A glycine lies in a strand of threonine dehydratase from Bacillaceae, its backbone open to a partner, with a valine, a methionine and two arginines nearby. The target sequence may represent just one domain of the enzyme.

Target sequence: MEYTLQSIDSAIPCEVTIDDDNGRYMLRNADTSGEVFNSASELTQWVQQHWNEQQFVNPEEFRQLVHHLQEFIEQKKRLT

Starting minibinder, 76 residues: MKRFKFYLFHAGIMYQVNFRANSVEDVRDDAIDYAKMIVRSAKENYGIEDLHVKIIIEDVEEGDIKEILDMPIDLN

Backbone model:
């Protein structure tokens, strides 16, 4: 799963990649910095703490991202 | 788990990425996957066709450079 979120103040979008097959969860901020996490839970927590829906051209896309991440985490719990 | 940082150079831009892993081998694979995301994004958003990256992997706690990668990225 890949998400691209357009930022109001930057020409560089924020990006999120979920590669469950390889256990990789990564993002890029609009300032070119990035983070790689070992779980979807860590990525979701970081995004909720550091991203604000109002920084995006479409805040609804941010809310959908968080919702999809939470659903993904819930589905993984059922498989363990 | 150890703290690593990798410095990714692409098309004259430097990216800094934080990561925690048990081994350098895991960080290398993550760095390459991250580079694919960056190179793909640069091509799609700005028409940048440069596929080449340089990646410097640092063990943050030891302060050591553990690996340097200098390679093209395969987007396929």
């Amino acid at each position: 799963m890949e998400y691209t979120l357009q930022s109001i103040d930057s020409a560089i979008p924020c990006e999120v990649t979920i590669d469950d097959d390889n256990g990789r969860y990564m993002l890029r901020n609009a300032d070119t910095s990035g983070e790689v996490f070992n779980s979807a839970s860590e990525l979701t927590q970081w995004v909720q703490q550091h991203w604000n829906e109002q920084q995006f051209v479409n805040p609804e896309e941010f809310r959908q991202l968080v919702h999809h991440l939470q659903e993904f985490i819930e589905q993984k719990k059922r498989l363990t | 788990m150890k703290r690593f940082k990798f410095y990714l150079f692409h098309a004259g831009i430097m990216y800094q990425v934080n990561f925690r892993a048990n081994s350098v081998e895991d960080v290398r694979d993550d760095a390459i996957d991250y580079a694919k995301m960056i190179v793909r994004s640069a091509k799609e958003n700005y028409g940048i066709e440069d596929l080449h990256v340089k990646i410097i992997i640092e063990d943050v706690e030891e302060g050591d450079i553990k690996e340097i990668l200098d390679m093209p990225i395969d987007l396929n």

The structures and effects on binding are a prediction model's plausible estimates, and none has been measured. The binder's second strand pairs with target Gly34 and Val36, while its first helix lies across target Arg24, Met26 and Arg28. Each mutant is compared with its parent sequence, the best design so far.

What does Y15W do in the binder's second strand? It is predicted to be harmless, without being helpful, so Tyr15 stays. Either ring rests against target Arg28 and Thr32, and an added backbone hydrogen bond between binder Gln16 and target Thr32 brings no evident benefit.

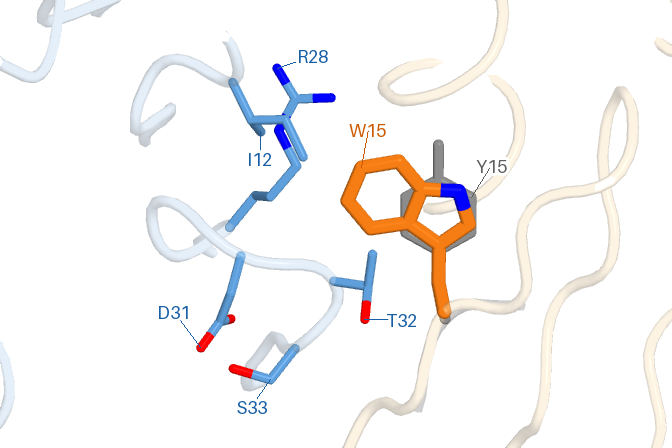
Y15W near target Arg28 and Thr32, with the old side chain gray, the new one orange and target residues blue. Dashes in these pictures mark polar contacts in a single prediction; some don't hold up in repeat predictions, and the text doesn't count them.

How does M37L fare in the first helix? Predicted affinity is lower, and the mutation is dropped. Binder Met37 lies against target Met26, whereas the leucine mutant cannot be placed reliably. A flexible, unbranched chain may fit here more easily.

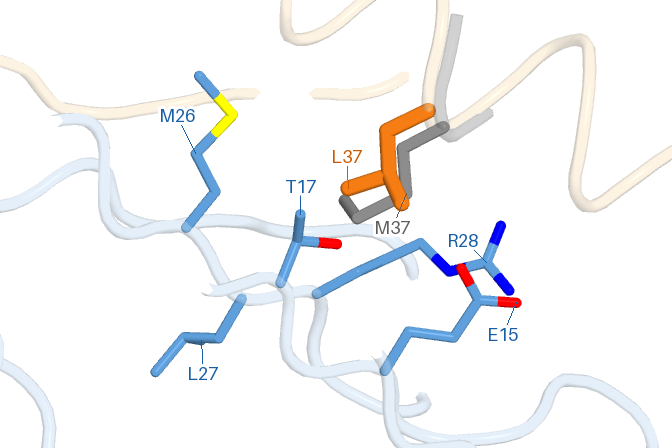
M37L beside target Glu15, Met26 and Leu27.

What follows from F19V in the second strand? It scores far above the parent sequence and is carried forward. Valine keeps the ring's contact with target Val36, which binder Phe6 now reaches too. Binder Asp33 also meets target Met26, and binder Gln16 pairs with the backbone of target Thr32. The smaller side chain probably lets the surfaces settle closer.

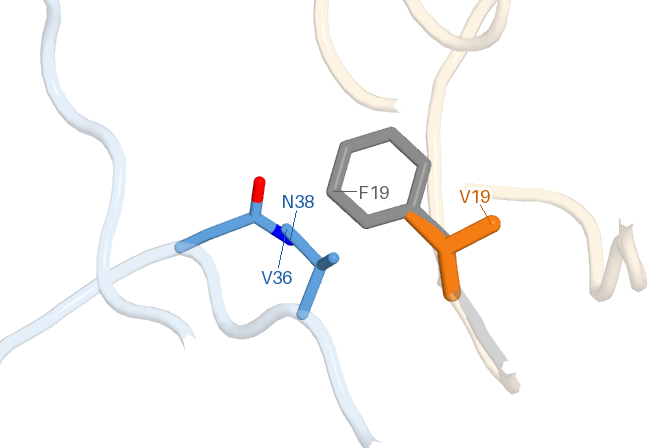
F19V with target Val36 and Asn38.

How do Q16D and I38T work together? The pair is predicted to be harmful and is set aside. Strand position 16 loses its backbone bond to target Thr32. In the helix, Thr38 keeps contact with target Arg28 and adds a hydrogen bond, but binder Ser41 loses its own bond to that arginine. Either mutation could be responsible.

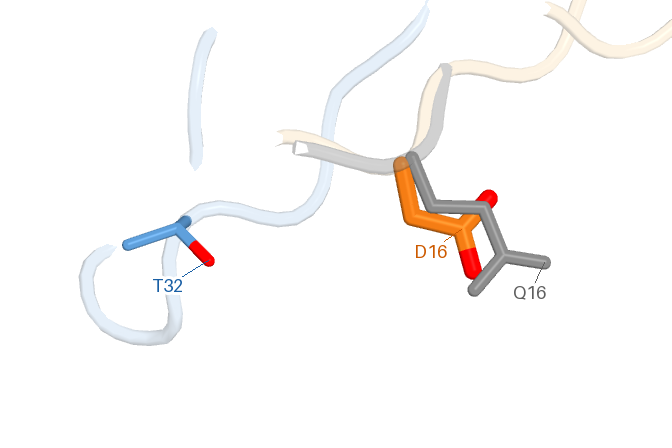
Q16D next to target Thr32.

What about N18F with R40Q? Predicted affinity is far lower, so neither is kept. Binder Phe18 preserves the strand pairing but cannot replace asparagine's hydrogen bond to target Glu35, and binder Asp30 loses its salt bridge to target Arg24. Helix residue Arg40 only grazes target Glu2, making N18F the likelier cause, though it is not tested alone.

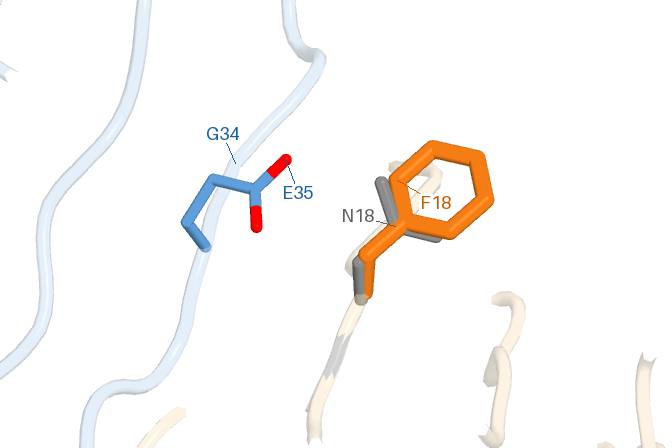
N18F alongside target Gly34 and Glu35.

Where do D29Q and Y34L leave the design? It scores far below the parent sequence, which stays. Binder Tyr34 rests on target Met26 and hydrogen-bonds to the backbone of Leu27, while binder Asp29 hardly reaches target Arg24. The mutant has no dependable bound arrangement, plausibly because leucine lacks tyrosine's reach and hydroxyl.

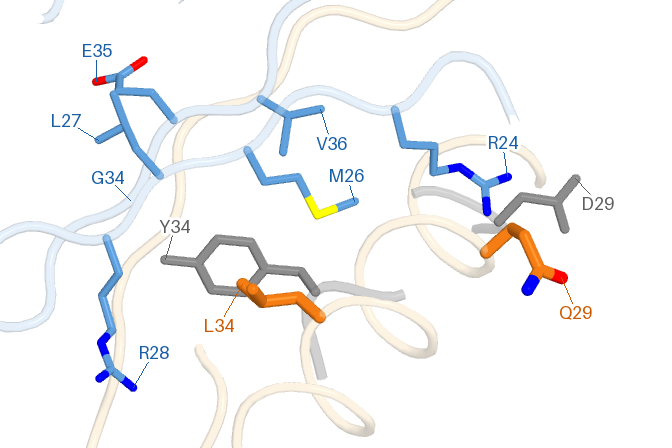
Y34L and D29Q among target Arg24, Met26, Leu27 and Val36.

What is the effect of S41H in the helix? It is predicted to be harmful, and serine remains. Histidine retains serine's hydrogen bonds to target Glu15 and Arg28 and adds packing against Pro13 and Glu15, so the contacts do not explain the decline.

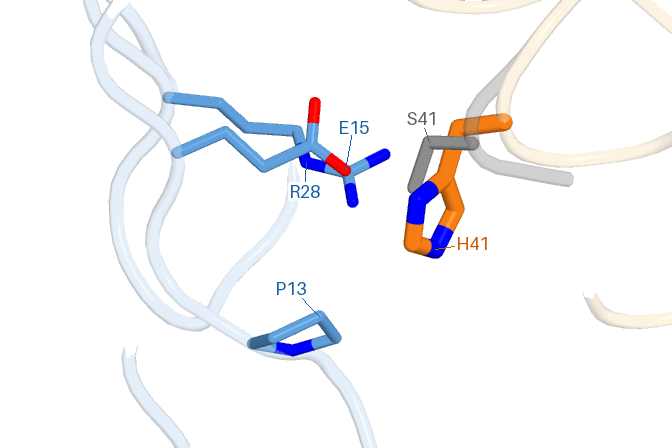
S41H with target Pro13, Glu15 and Arg28.

How does the combination of V17L and D30G compare? Its predicted affinity is much lower, and it is discarded. In the parent sequence, Val17 covers target Gly34 and Glu35, and Asp30 touches target Val36 and forms a salt bridge with Arg24. The mutant's placement is uncertain. Leucine might crowd the paired strands, or glycine might loosen the helix.

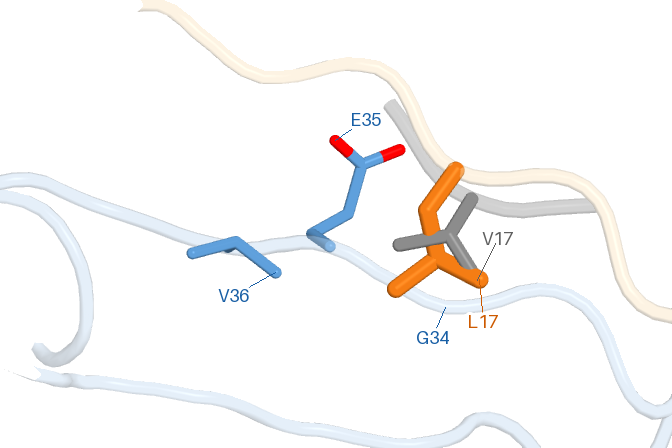
V17L by target Gly34, Glu35 and Val36.

What happens with R20N and R40H? The mutant scores below the parent sequence and is not retained. Binder position 20 keeps its backbone hydrogen bond to target Asn38, position 40 gives up a faint contact with target Glu2, and binder Asp33 leaves target Met26. These small shifts point to no clear cause.

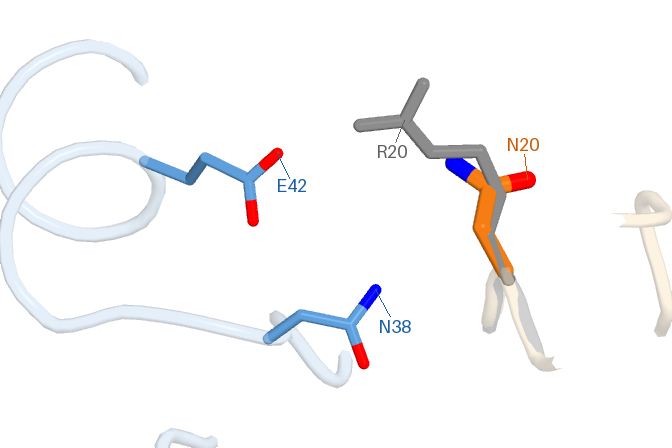
R20N near target Asn38 and Glu42.

How does the helix take D33Q with M37S? Predicted affinity is lower, leaving the parent sequence in place. Binder Gln33 avoids the like charge of target Asp19 but gives up the salt bridge to Arg24 and contact with Met26. Binder Ser37 no longer even brushes target Met26, Leu27 or Arg28. Lost charge pairing and thinner packing may both contribute.

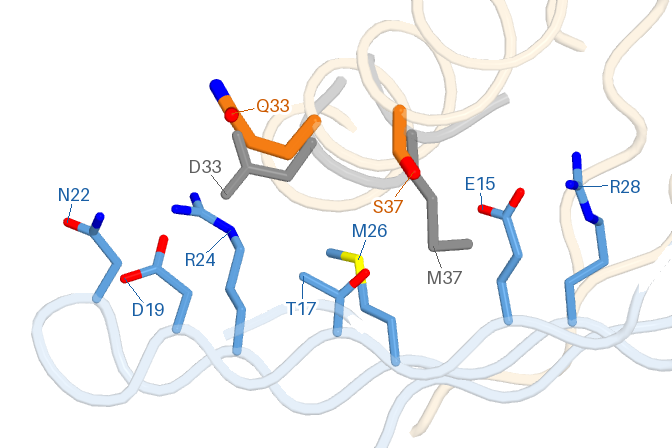
D33Q and M37S facing target Asp19, Arg24 and Met26.

What comes of removing a hydroxyl through Y46F? The mutation is predicted to be helpful and joins the parent sequence. Tyrosine's hydrogen bond to the backbone of target Ala11 gives way to packing across Ala11, Ile12 and Pro13, suggesting that this nonpolar loop suits a plain ring. Binder Met37, Ser41 and Asn45 also gain contacts with target Glu15.

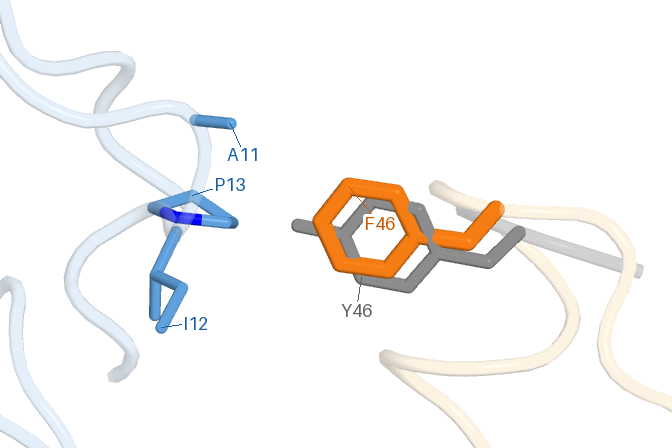
Y46F at target Ala11, Ile12 and Pro13.

Where does N18H with M37W rank? It scores below the parent sequence, and both mutations are dropped. Binder Trp37 touches more of the target than methionine does, but binder Tyr34 loses packing against target Leu27 and binder Ser41 loses its bond to target Arg28, as though the bulk displaces its neighbours. Binder His18 also lacks the hydrogen bond to target Glu35, so the cause may be shared.

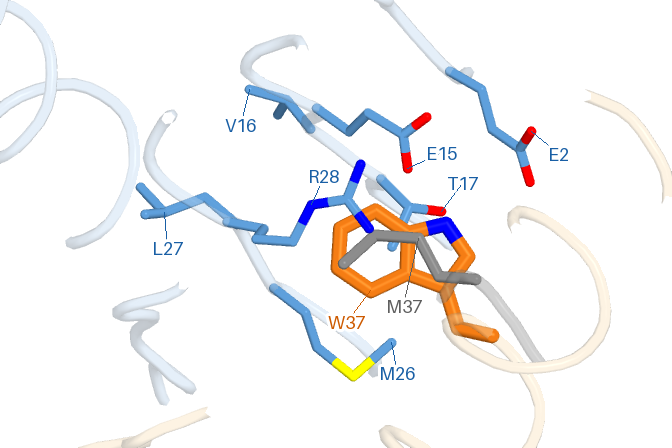
M37W over target Glu15, Thr17, Met26 and Arg28.

What does S41Q change? Predicted affinity is lower, so Ser41 stays. Glutamine hydrogen-bonds to target Thr4 instead of Glu15 and Arg28, and binder Phe46 slips off target Ala11. Since histidine keeps serine's bonds and also falls short, small size may be what matters here.

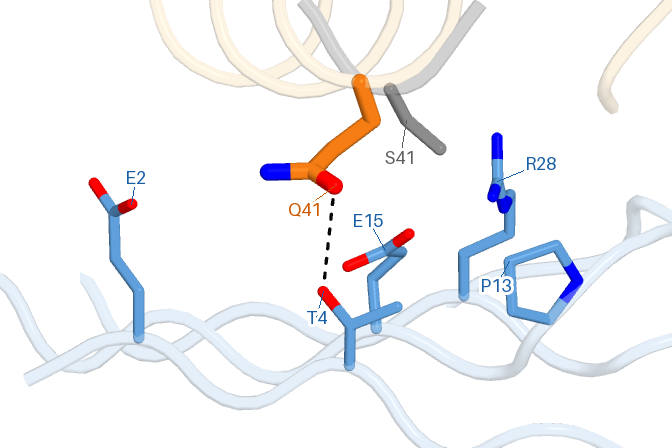
S41Q amid target Thr4, Glu15 and Arg28.

What results from M1Y with Y34M? Together they are predicted to be very harmful and are left behind. Either residue at the binder's first position touches target Asn38. Binder Met34 still meets target Met26 but loses tyrosine's packing and hydrogen bond with Leu27, while binder Met37 comes away from Met26. Both mutants lacking Tyr34 fall steeply, which implicates it without isolating it.

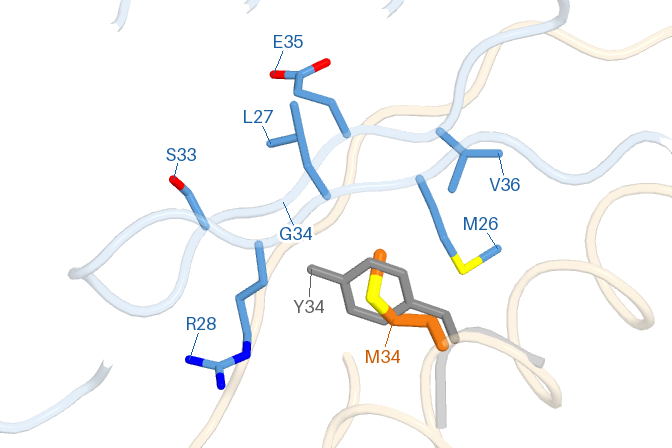
Y34M beside target Met26, Leu27 and Val36.

How do two arginines, M14R and E44R, affect the design? Predicted affinity is higher, and both are carried forward. Strand position 14 bonds to target Thr32 through its backbone either way. Helix position 44, previously without a lasting contact, now just reaches target Thr4 and Glu15. A positive charge near that glutamate may help, though the two mutations are not separated.

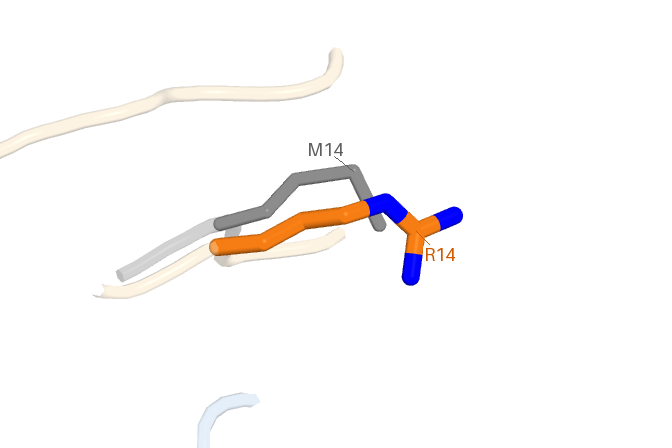
M14R, with no target residue near enough to draw.

What does D30W do in the helix? It scores level with the parent sequence and is not adopted. Tryptophan trades the salt bridge to target Arg24 for packing against Arg24 and Asn38, while still touching Val36. That salt bridge appears dispensable.

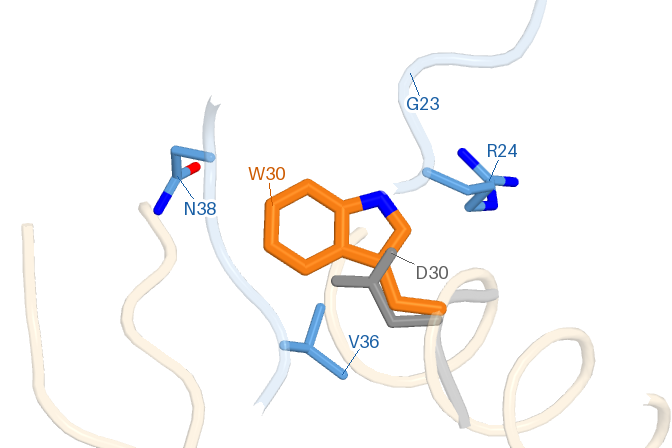
D30W with target Arg24, Val36 and Asn38.

What about Q16E with D30A? The pair is predicted to be helpful and enters the parent sequence. Binder Glu16 keeps the backbone bond to target Gly34, while binder Ala30 loses the salt bridge and only skims target Arg24 and Val36. The contacts do not account for the gain. Alanine's preference for helices, which glycine lacks, is one possibility, but Q16E may contribute.

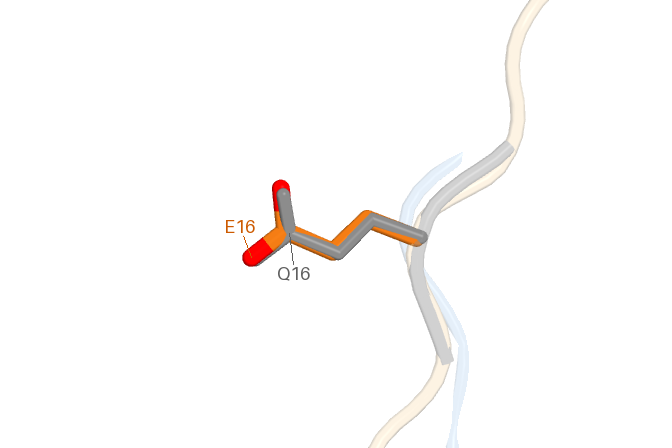
Q16E, with no target residue within drawing distance.

How do N45L and H52R fare? Predicted affinity is about unchanged, and the parent sequence stands. Binder Leu45 still touches target Pro13 but cannot hydrogen-bond to Glu15, and binder Met37 and Ser41 lose some packing at no apparent net cost. Position 52, in the binder's third strand, makes no consistent target contact in either form.

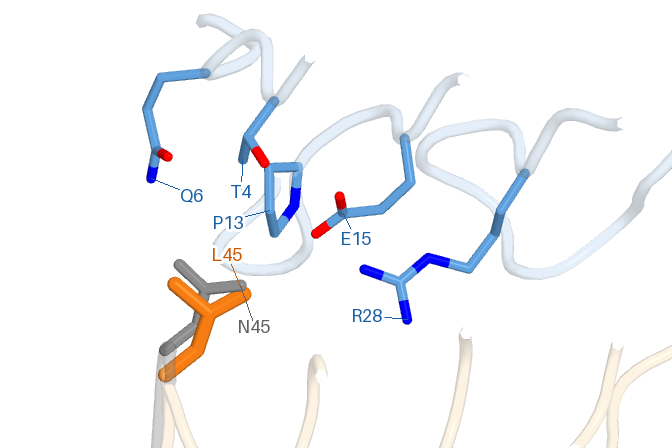
N45L near target Pro13 and Glu15.

The best design overall carries M14R, Q16E, F19V, D30A, E44R and Y46F. It scores far above the start, and its interface is predicted with confidence.

Final sequence: MKRFKFYLFHAGIRYEVNVRANSVEDVRDAAIDYAKMIVRSAKRNFGIEDLHVKIIIEDVEEGDIKEILDMPIDLN

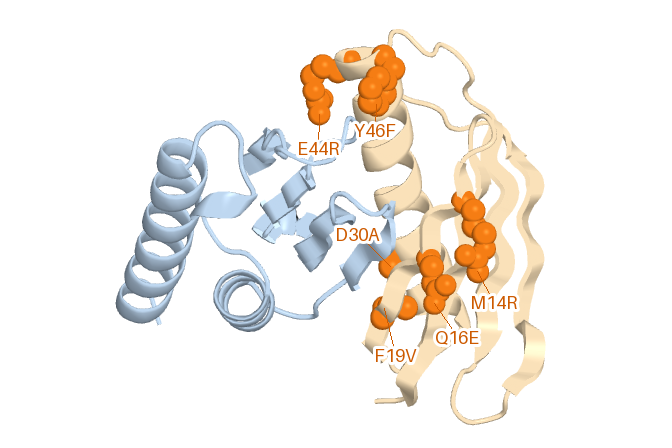
The final complex, with the target pale blue, the binder pale orange and side chains that differ from the start as orange spheres.

Against this target, the predictions favor a binder strand that pairs through positions 16 and 18 with the backbone of target Gly34 and Val36. Along that strand they favor an aromatic ring at 15 over target Arg28 and Thr32, asparagine at 18 to bond with target Glu35, and compact valines at 17 and, most clearly, 19.

In the binder's helix, they favor Asp33 opposite target Arg24, Tyr34 and a flexible Met37 over target Met26 and Leu27, and Ile38 against target Arg28. A small Ser41 suits the space by target Glu15 and Arg28, binder Arg44 forms a salt bridge with Glu15 in the final model, and a nonpolar Phe46 covers the target loop from Ala11 to Pro13. Binder position 30 needs no charge.

The predictions argue against a large ring at binder position 19, leucine at 37 and larger side chains at 41. Replacing Tyr34 or Asn18, or combining leucine at 17 with glycine at 30, also looks unfavorable, although that evidence comes only from paired mutations.